Side-chain changes in a minibinder against a Segatella PIN-family toxin

The surface this binder covers is a mostly helical patch on the putative PIN-family toxin component of a toxin-antitoxin system from Segatella. Leucines, valines and a phenylalanine lie there among acidic and other polar side chains.

Target sequence: MVYAVIDTNIFVSALITHNSNASTVRVLESLFLHRIIPLYNDDIIKEYDEVLHRAKFKLSDDQICTVIELVKQNGIDSSRFPYAGEMPDEDDRVFYEVESVN

The starting binder has 80 residues: MSKKELIEEAAEKMLDKPVIFYFHIIVLGRKLRKRGYSLKEIEKAVDELEKLAKKIAKDPKEVEETVKKGKKYLKKMFPN

This is the structural model for those sequences.
């Protein structure tokens, strides 16, 4: 089990890519399968909402709400863990960024 | 939109890309759950989506594989 803050661009890439084998698509799959547990707070959710609604991505409200609901439903509100030692398994923590995964 | 129109919209959006993407199945499931449909009823709607998509897709086997993933992830997101 891995805990990670998911960079916003991972969701952008996963939702607009034409490559089903892209690493960003595999990150999205890992969220559904509970292999990656997303860490979030209000600022992170606000960023997802703002960036995903940019017109150039042509994402529907329903797509965006589905992603945000996935994060909140399967994730952990990180404001409840002020220290890393309170997390279940810190050594499995990873961070994902879009630009390295084409 | 009616349930039928939501199913048709999801099929169209799923096939709009060069690679069929399961996420539109999840979006459909979320929309139907908000309207009070059970997981069993949503799975039947996904079966209807599959039938529509196979009629117009270039690769019906890819549709089947995509729907299988969509059903798996739908159950993970909406387990009841």
């Amino acid at each position: 089990m891995v805990y990670a803050v998911i960079d916003t661009n991972i969701f952008v890439s996963a939702l607009i890519t034409h490559n089903s084998n892209a690493s960003t698509v595999r990150v999205l799959e890992s969220l559904f399968l509970h292999r990656i547990i997303p860490l979030y707070n209000d600022d992170i959710i606000k960023e997802y909402d703002e960036v995903l609604h940019r017109a150039k991505f042509k994402l529907s409200d329903d797509q965006i709400c589905t992603v945000i609901e996935l994060v909140k439903q399967n994730g952990i509100d990180s404001s409840r863990f002020p220290y890393a030692g309170e997390m279940p398994d810190e050594d499995d923590r990873v961070f994902y960024e879009v630009e390295s995964v084409n | 939109m009616s349930k039928k129109e939501l199913i048709e919209e999801a099929a169209e959006k799923m096939l709009d890309k060069p690679v069929i993407f399961y996420f539109h199945i999840i979006v459909l499931g979320r929309k139907l759950r908000k309207r009070g449909y059970s997981l069993k009823e949503i799975e039947k709607a996904v079966d209807e989506l599959e039938k529509l998509a196979k009629k117009i897709a270039k690769d019906p086997k890819e549709v089947e594989e995509t729907v299988k993933k969509g059903k798996k992830y739908l159950k993970k997101m909406f387990p009841n």

All structures here are predicted, and each effect on binding is computed from the modelled interface, not measured. Each candidate makes one change to the template, the best design so far.

The first candidate is R30Y, in the binder's second helix, where Arg30 forms salt bridges with target Asp62 and Glu69 and rests against Cys65 and Thr66. The change is predicted to weaken binding. Tyrosine lies along Thr66 and Glu69 and hydrogen-bonds to target Gln73, which apparently does not make up for the lost charge pairing.

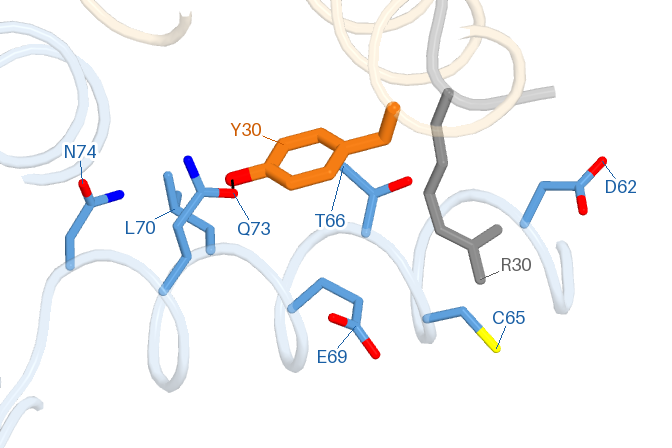
R30Y, with the old side chain in gray, the new one in orange, and target residues including Asp62, Glu69 and Gln73 in blue. In every panel, a dashed line is a polar contact in that particular model; the description keeps to bonds found in a majority of the models.

R30L replaces the same salt-bridging arginine with a shorter, nonpolar side chain. It scores far below the template, and the binder cannot be placed reliably on the target. Leucine has nothing to offer either carboxylate, which is the likely cause.

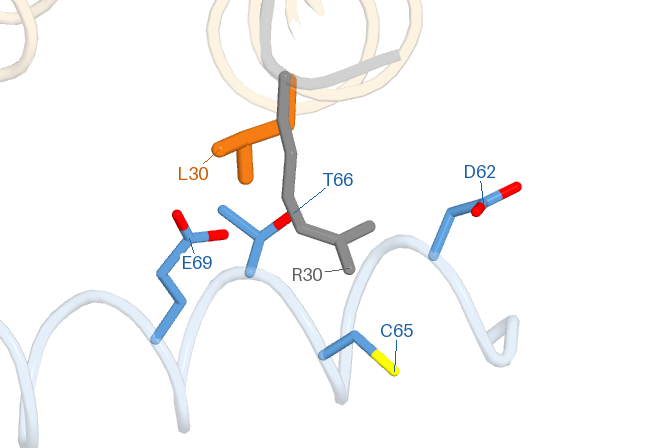
R30L laid onto the template's pose, beside target Asp62, Cys65, Thr66 and Glu69.

F78Y adds a hydroxyl to binder Phe78, a loop residue that only grazes target Glu69 and Gln73. Predicted affinity is lower. The tyrosine hardly meets the target either, but neighbouring binder Met77 loses its contact with target Leu70 and its backbone hydrogen bond to Gln73, so the cost may be indirect.

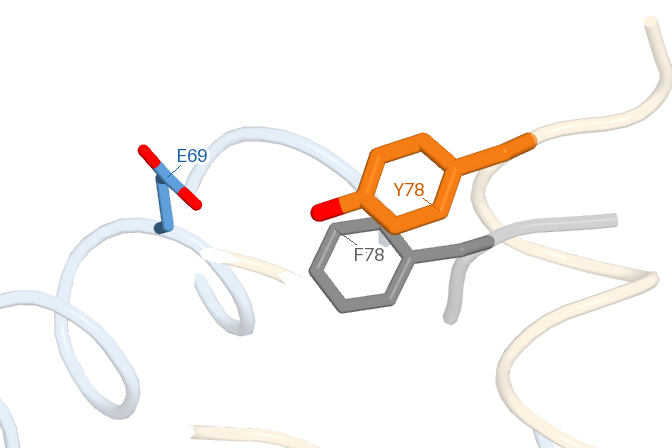
F78Y, shown with target Glu69.

R30K keeps the positive charge that binder Arg30 presents to target Asp62 and Glu69. It is predicted to weaken binding greatly, and no dependable pose emerges. Charge alone therefore seems insufficient: spanning both acids probably takes arginine's longer reach and broad guanidinium group.

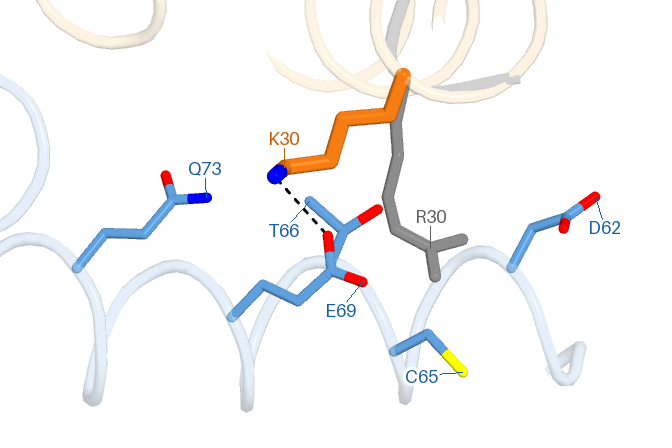
R30K among target Asp62, Cys65, Thr66, Glu69 and Gln73.

P18I changes the proline that begins the binder's second helix and sits against target His18. This candidate scores far below the template, and its placement is uncertain. Proline suits the first turn of a helix and may set the local backbone, though no trustworthy contacts are available to confirm that.

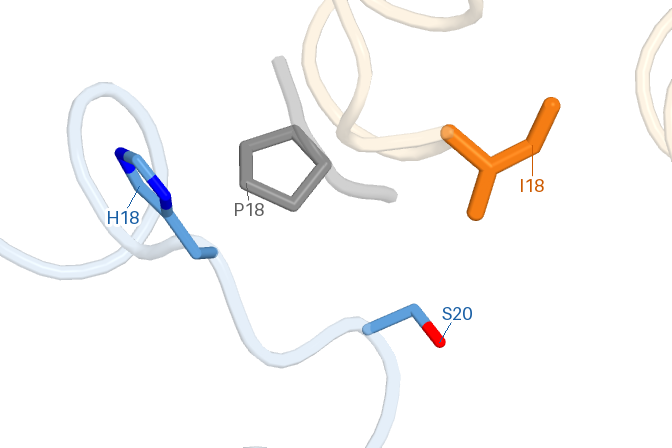
P18I laid onto the template's pose, near target His18 and Ser20.

F78R puts a charge where binder Phe78 skims target Glu69 and Gln73. Predicted affinity is much lower, with no well-defined docking. Since both replacements fare worse, the phenyl ring may support the binder's own structure; its marginal target contacts do not explain the losses.

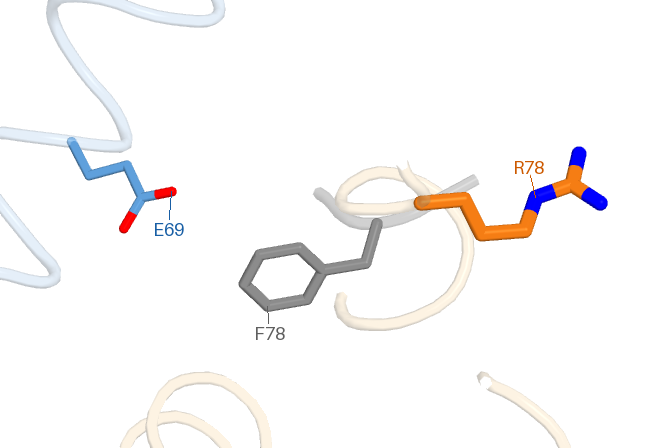
F78R laid onto the template's pose, with target Glu69.

Y22L trims a second-helix tyrosine that lies against target Glu29 and Phe32. The change is predicted to strengthen binding, and this candidate becomes the template. Leu22 keeps only the Phe32 contact, and the binder shifts. Its Val19 now meets target Leu28 and Glu29, while its Pro18 leaves target His18 and its Lys31 loses a salt bridge to target Asp62. A smaller but still nonpolar side chain may let the helix settle more comfortably around Phe32.

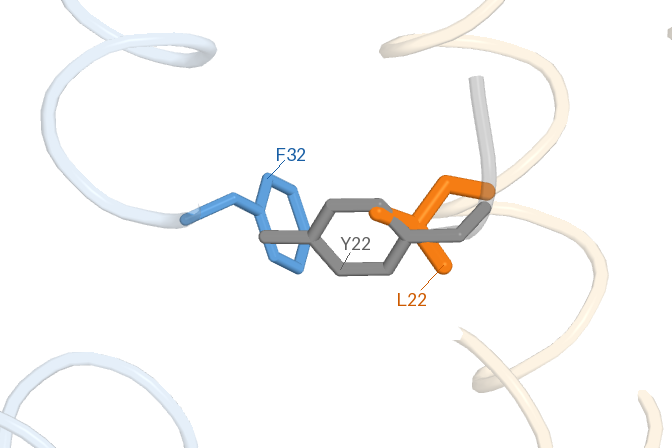
Y22L beside target Phe32, with the old binder laid onto the new pose.

Y73V falls in the binder's fourth helix. Tyr73 contacts target Phe32 and Leu70 and hydrogen-bonds to both Asn74 and the Phe32 backbone. The candidate scores below the template. Valine touches only Phe32, presumably because it is too short to reach Leu70, and it has no hydroxyl for the hydrogen bonds.

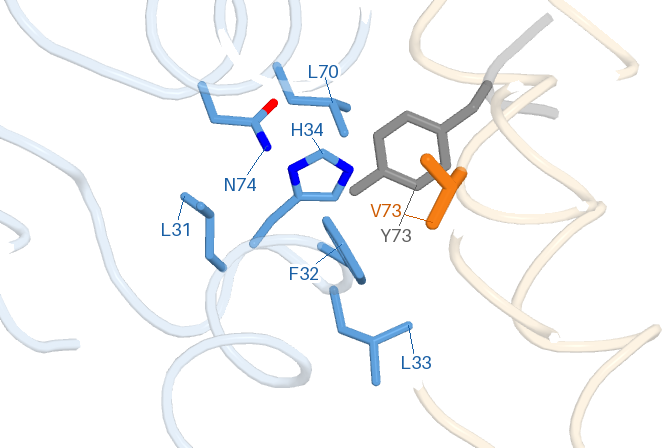
Y73V with nearby target residues, including Phe32, Leu70 and Asn74.

M77Y places a ring one turn further along that helix, where Met77 leans on target Glu69 and Leu70. Predicted affinity is far lower, and the binder's position is unresolved. A flexible methionine can probably follow this surface in a way that a bulky, rigid ring cannot.

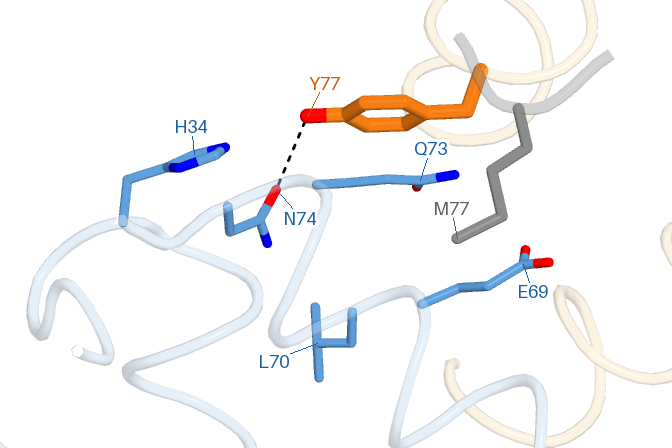
M77Y among target His34, Glu69, Leu70, Gln73 and Asn74.

L22Q exchanges binder Leu22, which rests on target Phe32, for a polar residue of similar size. It is predicted to weaken binding sharply, leaving no credible pose. Together with Y22L, this suggests that being smaller than tyrosine helps here only if the side chain is also hydrophobic.

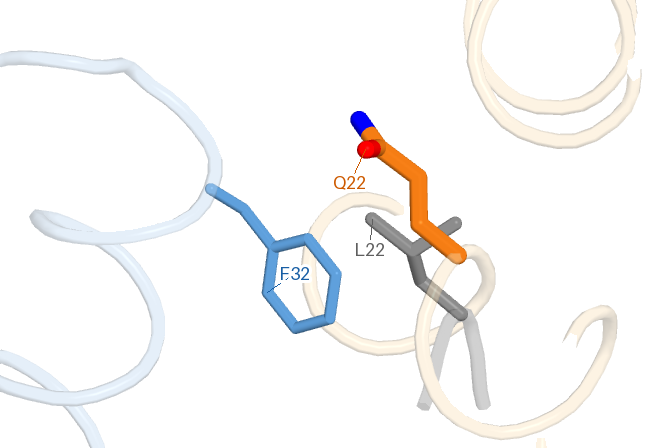
L22Q next to target Phe32.

K69E reverses a charge in the binder's fourth helix. Lys69 pairs with target Glu29 in the starting design, but in the present template it merely brushes target Leu33. The candidate scores above the template and replaces it, keeping Y22L. The glutamate makes only glancing contact with target Phe32, and binder Phe23 loses touch with target Leu70, so the contacts do not account for the gain.

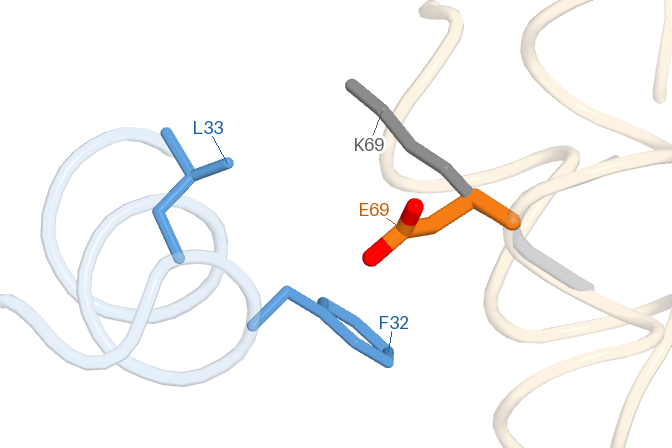
K69E, shown with target Phe32 and Leu33.

K17G removes the side chain of a binder loop lysine that lies against target Ser20 and Val25. Predicted affinity is much higher, and K17G joins Y22L and K69E in the template. Glycine scarcely reaches Ser20, but binder Val19 now meets Val25, and binder Phe23 and Ile26 both engage target Leu70. Less bulk, or a freer backbone, probably lets the second helix seat more closely.

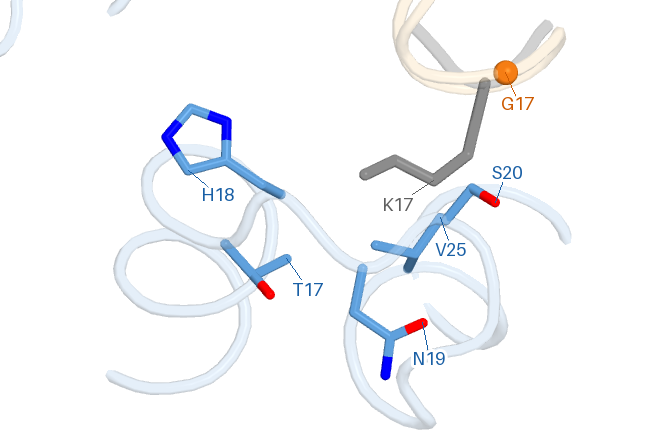
K17G beside target Thr17, His18, Asn19, Ser20 and Val25.

F23Y adds a hydroxyl to binder Phe23, which nestles among target Leu15, Phe32, Gln63, Thr66, Val67 and Leu70. It scores far below the template. Tyrosine gains a hydrogen bond to the Gln63 backbone but loses Leu70, as do binder Ile26 and Met77. Making room for a hydroxyl in this largely nonpolar pocket seems to cost more in packing than the new bond returns.

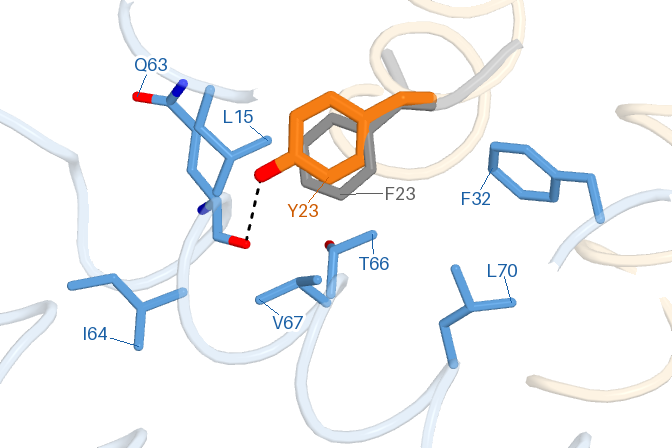
F23Y among target residues including Leu15, Phe32, Gln63, Val67 and Leu70.

D16N neutralizes an aspartate in the binder's first helix, at the fringe of target His18 and Ser20. Predicted affinity is essentially unchanged, and the template keeps Asp16. Asparagine only just reaches Ser20, suggesting that this peripheral charge matters little.

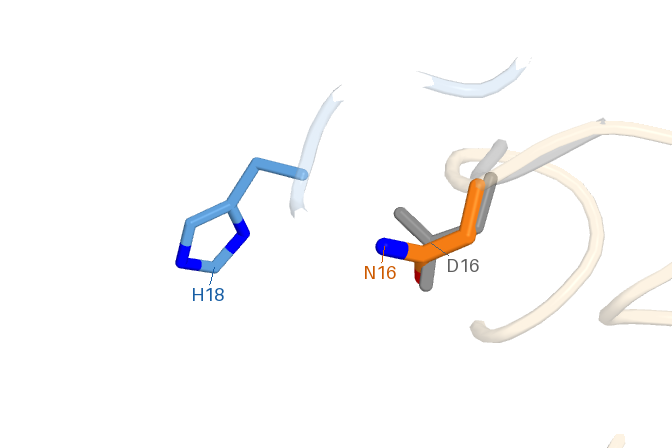
D16N, shown with target His18.

Y73I puts isoleucine where binder Tyr73 spans target Phe32, Leu70 and Asn74. The change is predicted to weaken binding. Like valine, isoleucine retains only the packing against Phe32, so a branched hydrophobic group appears unable to stand in for tyrosine's reach and hydrogen bonds.

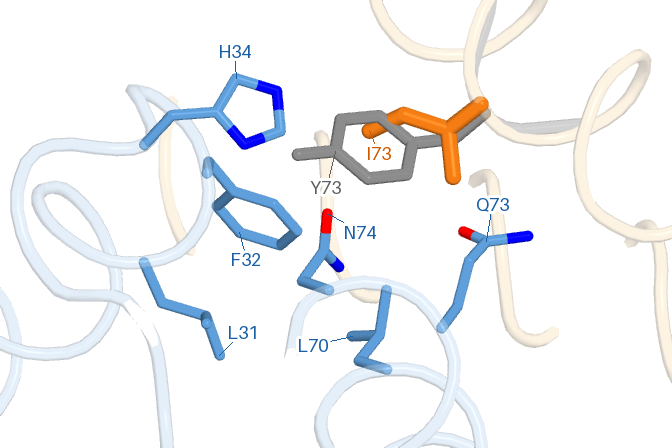
Y73I with surrounding target residues, including Phe32, Leu70 and Asn74.

I26T changes a second-helix isoleucine that contacts target Phe32, Thr66 and Leu70. The candidate scores far below the template. Threonine keeps only Thr66, while binder Val19 loses Phe32 and binder Met77 loses target Leu70 and Gln73. The smaller, more polar side chain probably leaves a gap that loosens the surrounding interface.

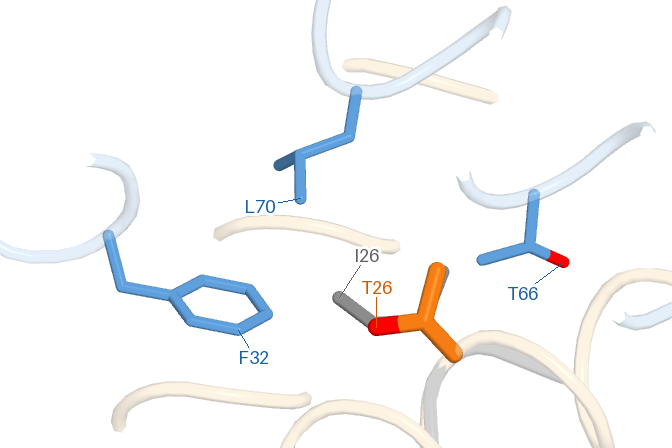
I26T among target Phe32, Thr66 and Leu70.

The best design overall carries K17G, Y22L and K69E, and its predicted affinity is far higher than that of the start, with a confidently modelled interface.

Final sequence: MSKKELIEEAAEKMLDGPVIFLFHIIVLGRKLRKRGYSLKEIEKAVDELEKLAKKIAKDPKEVEETVKEGKKYLKKMFPN

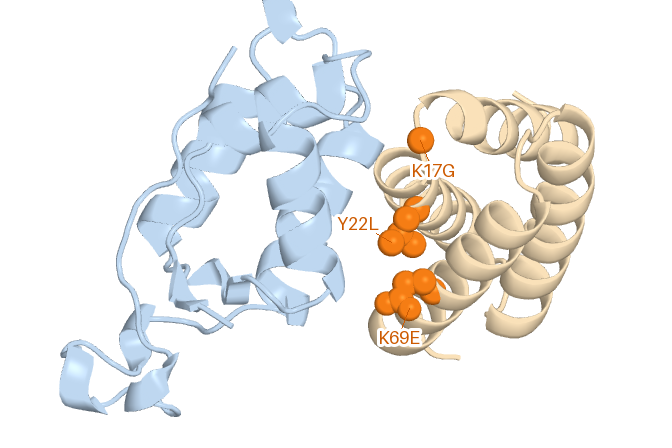
The final complex, with the target in pale blue, the binder in pale orange, and the changes K17G, Y22L and K69E as orange spheres.

The predictions favor a binder that covers target Phe32, Leu70 and their neighbours with closely fitted nonpolar side chains, here Val19, Leu22, Phe23 and Ile26 from the second helix. From the fourth helix they favor Tyr73, which both packs and hydrogen-bonds, and the flexible Met77. At the acidic edge formed by target Asp62 and Glu69, arginine at binder position 30 outperforms every alternative tried. On the binder's periphery they prefer glycine at 17 and, for unclear reasons, glutamate at 69, while position 16 accepts aspartate or asparagine. Binder Pro18 and Phe78, tested only in the starting design, also look worth keeping.

The predictions disfavor polar groups at binder positions 22, 23 and 26, a tyrosine ring at 22 or 77, and short branched side chains at 73. They also argue against trading established packing or salt bridges for a new hydrogen bond.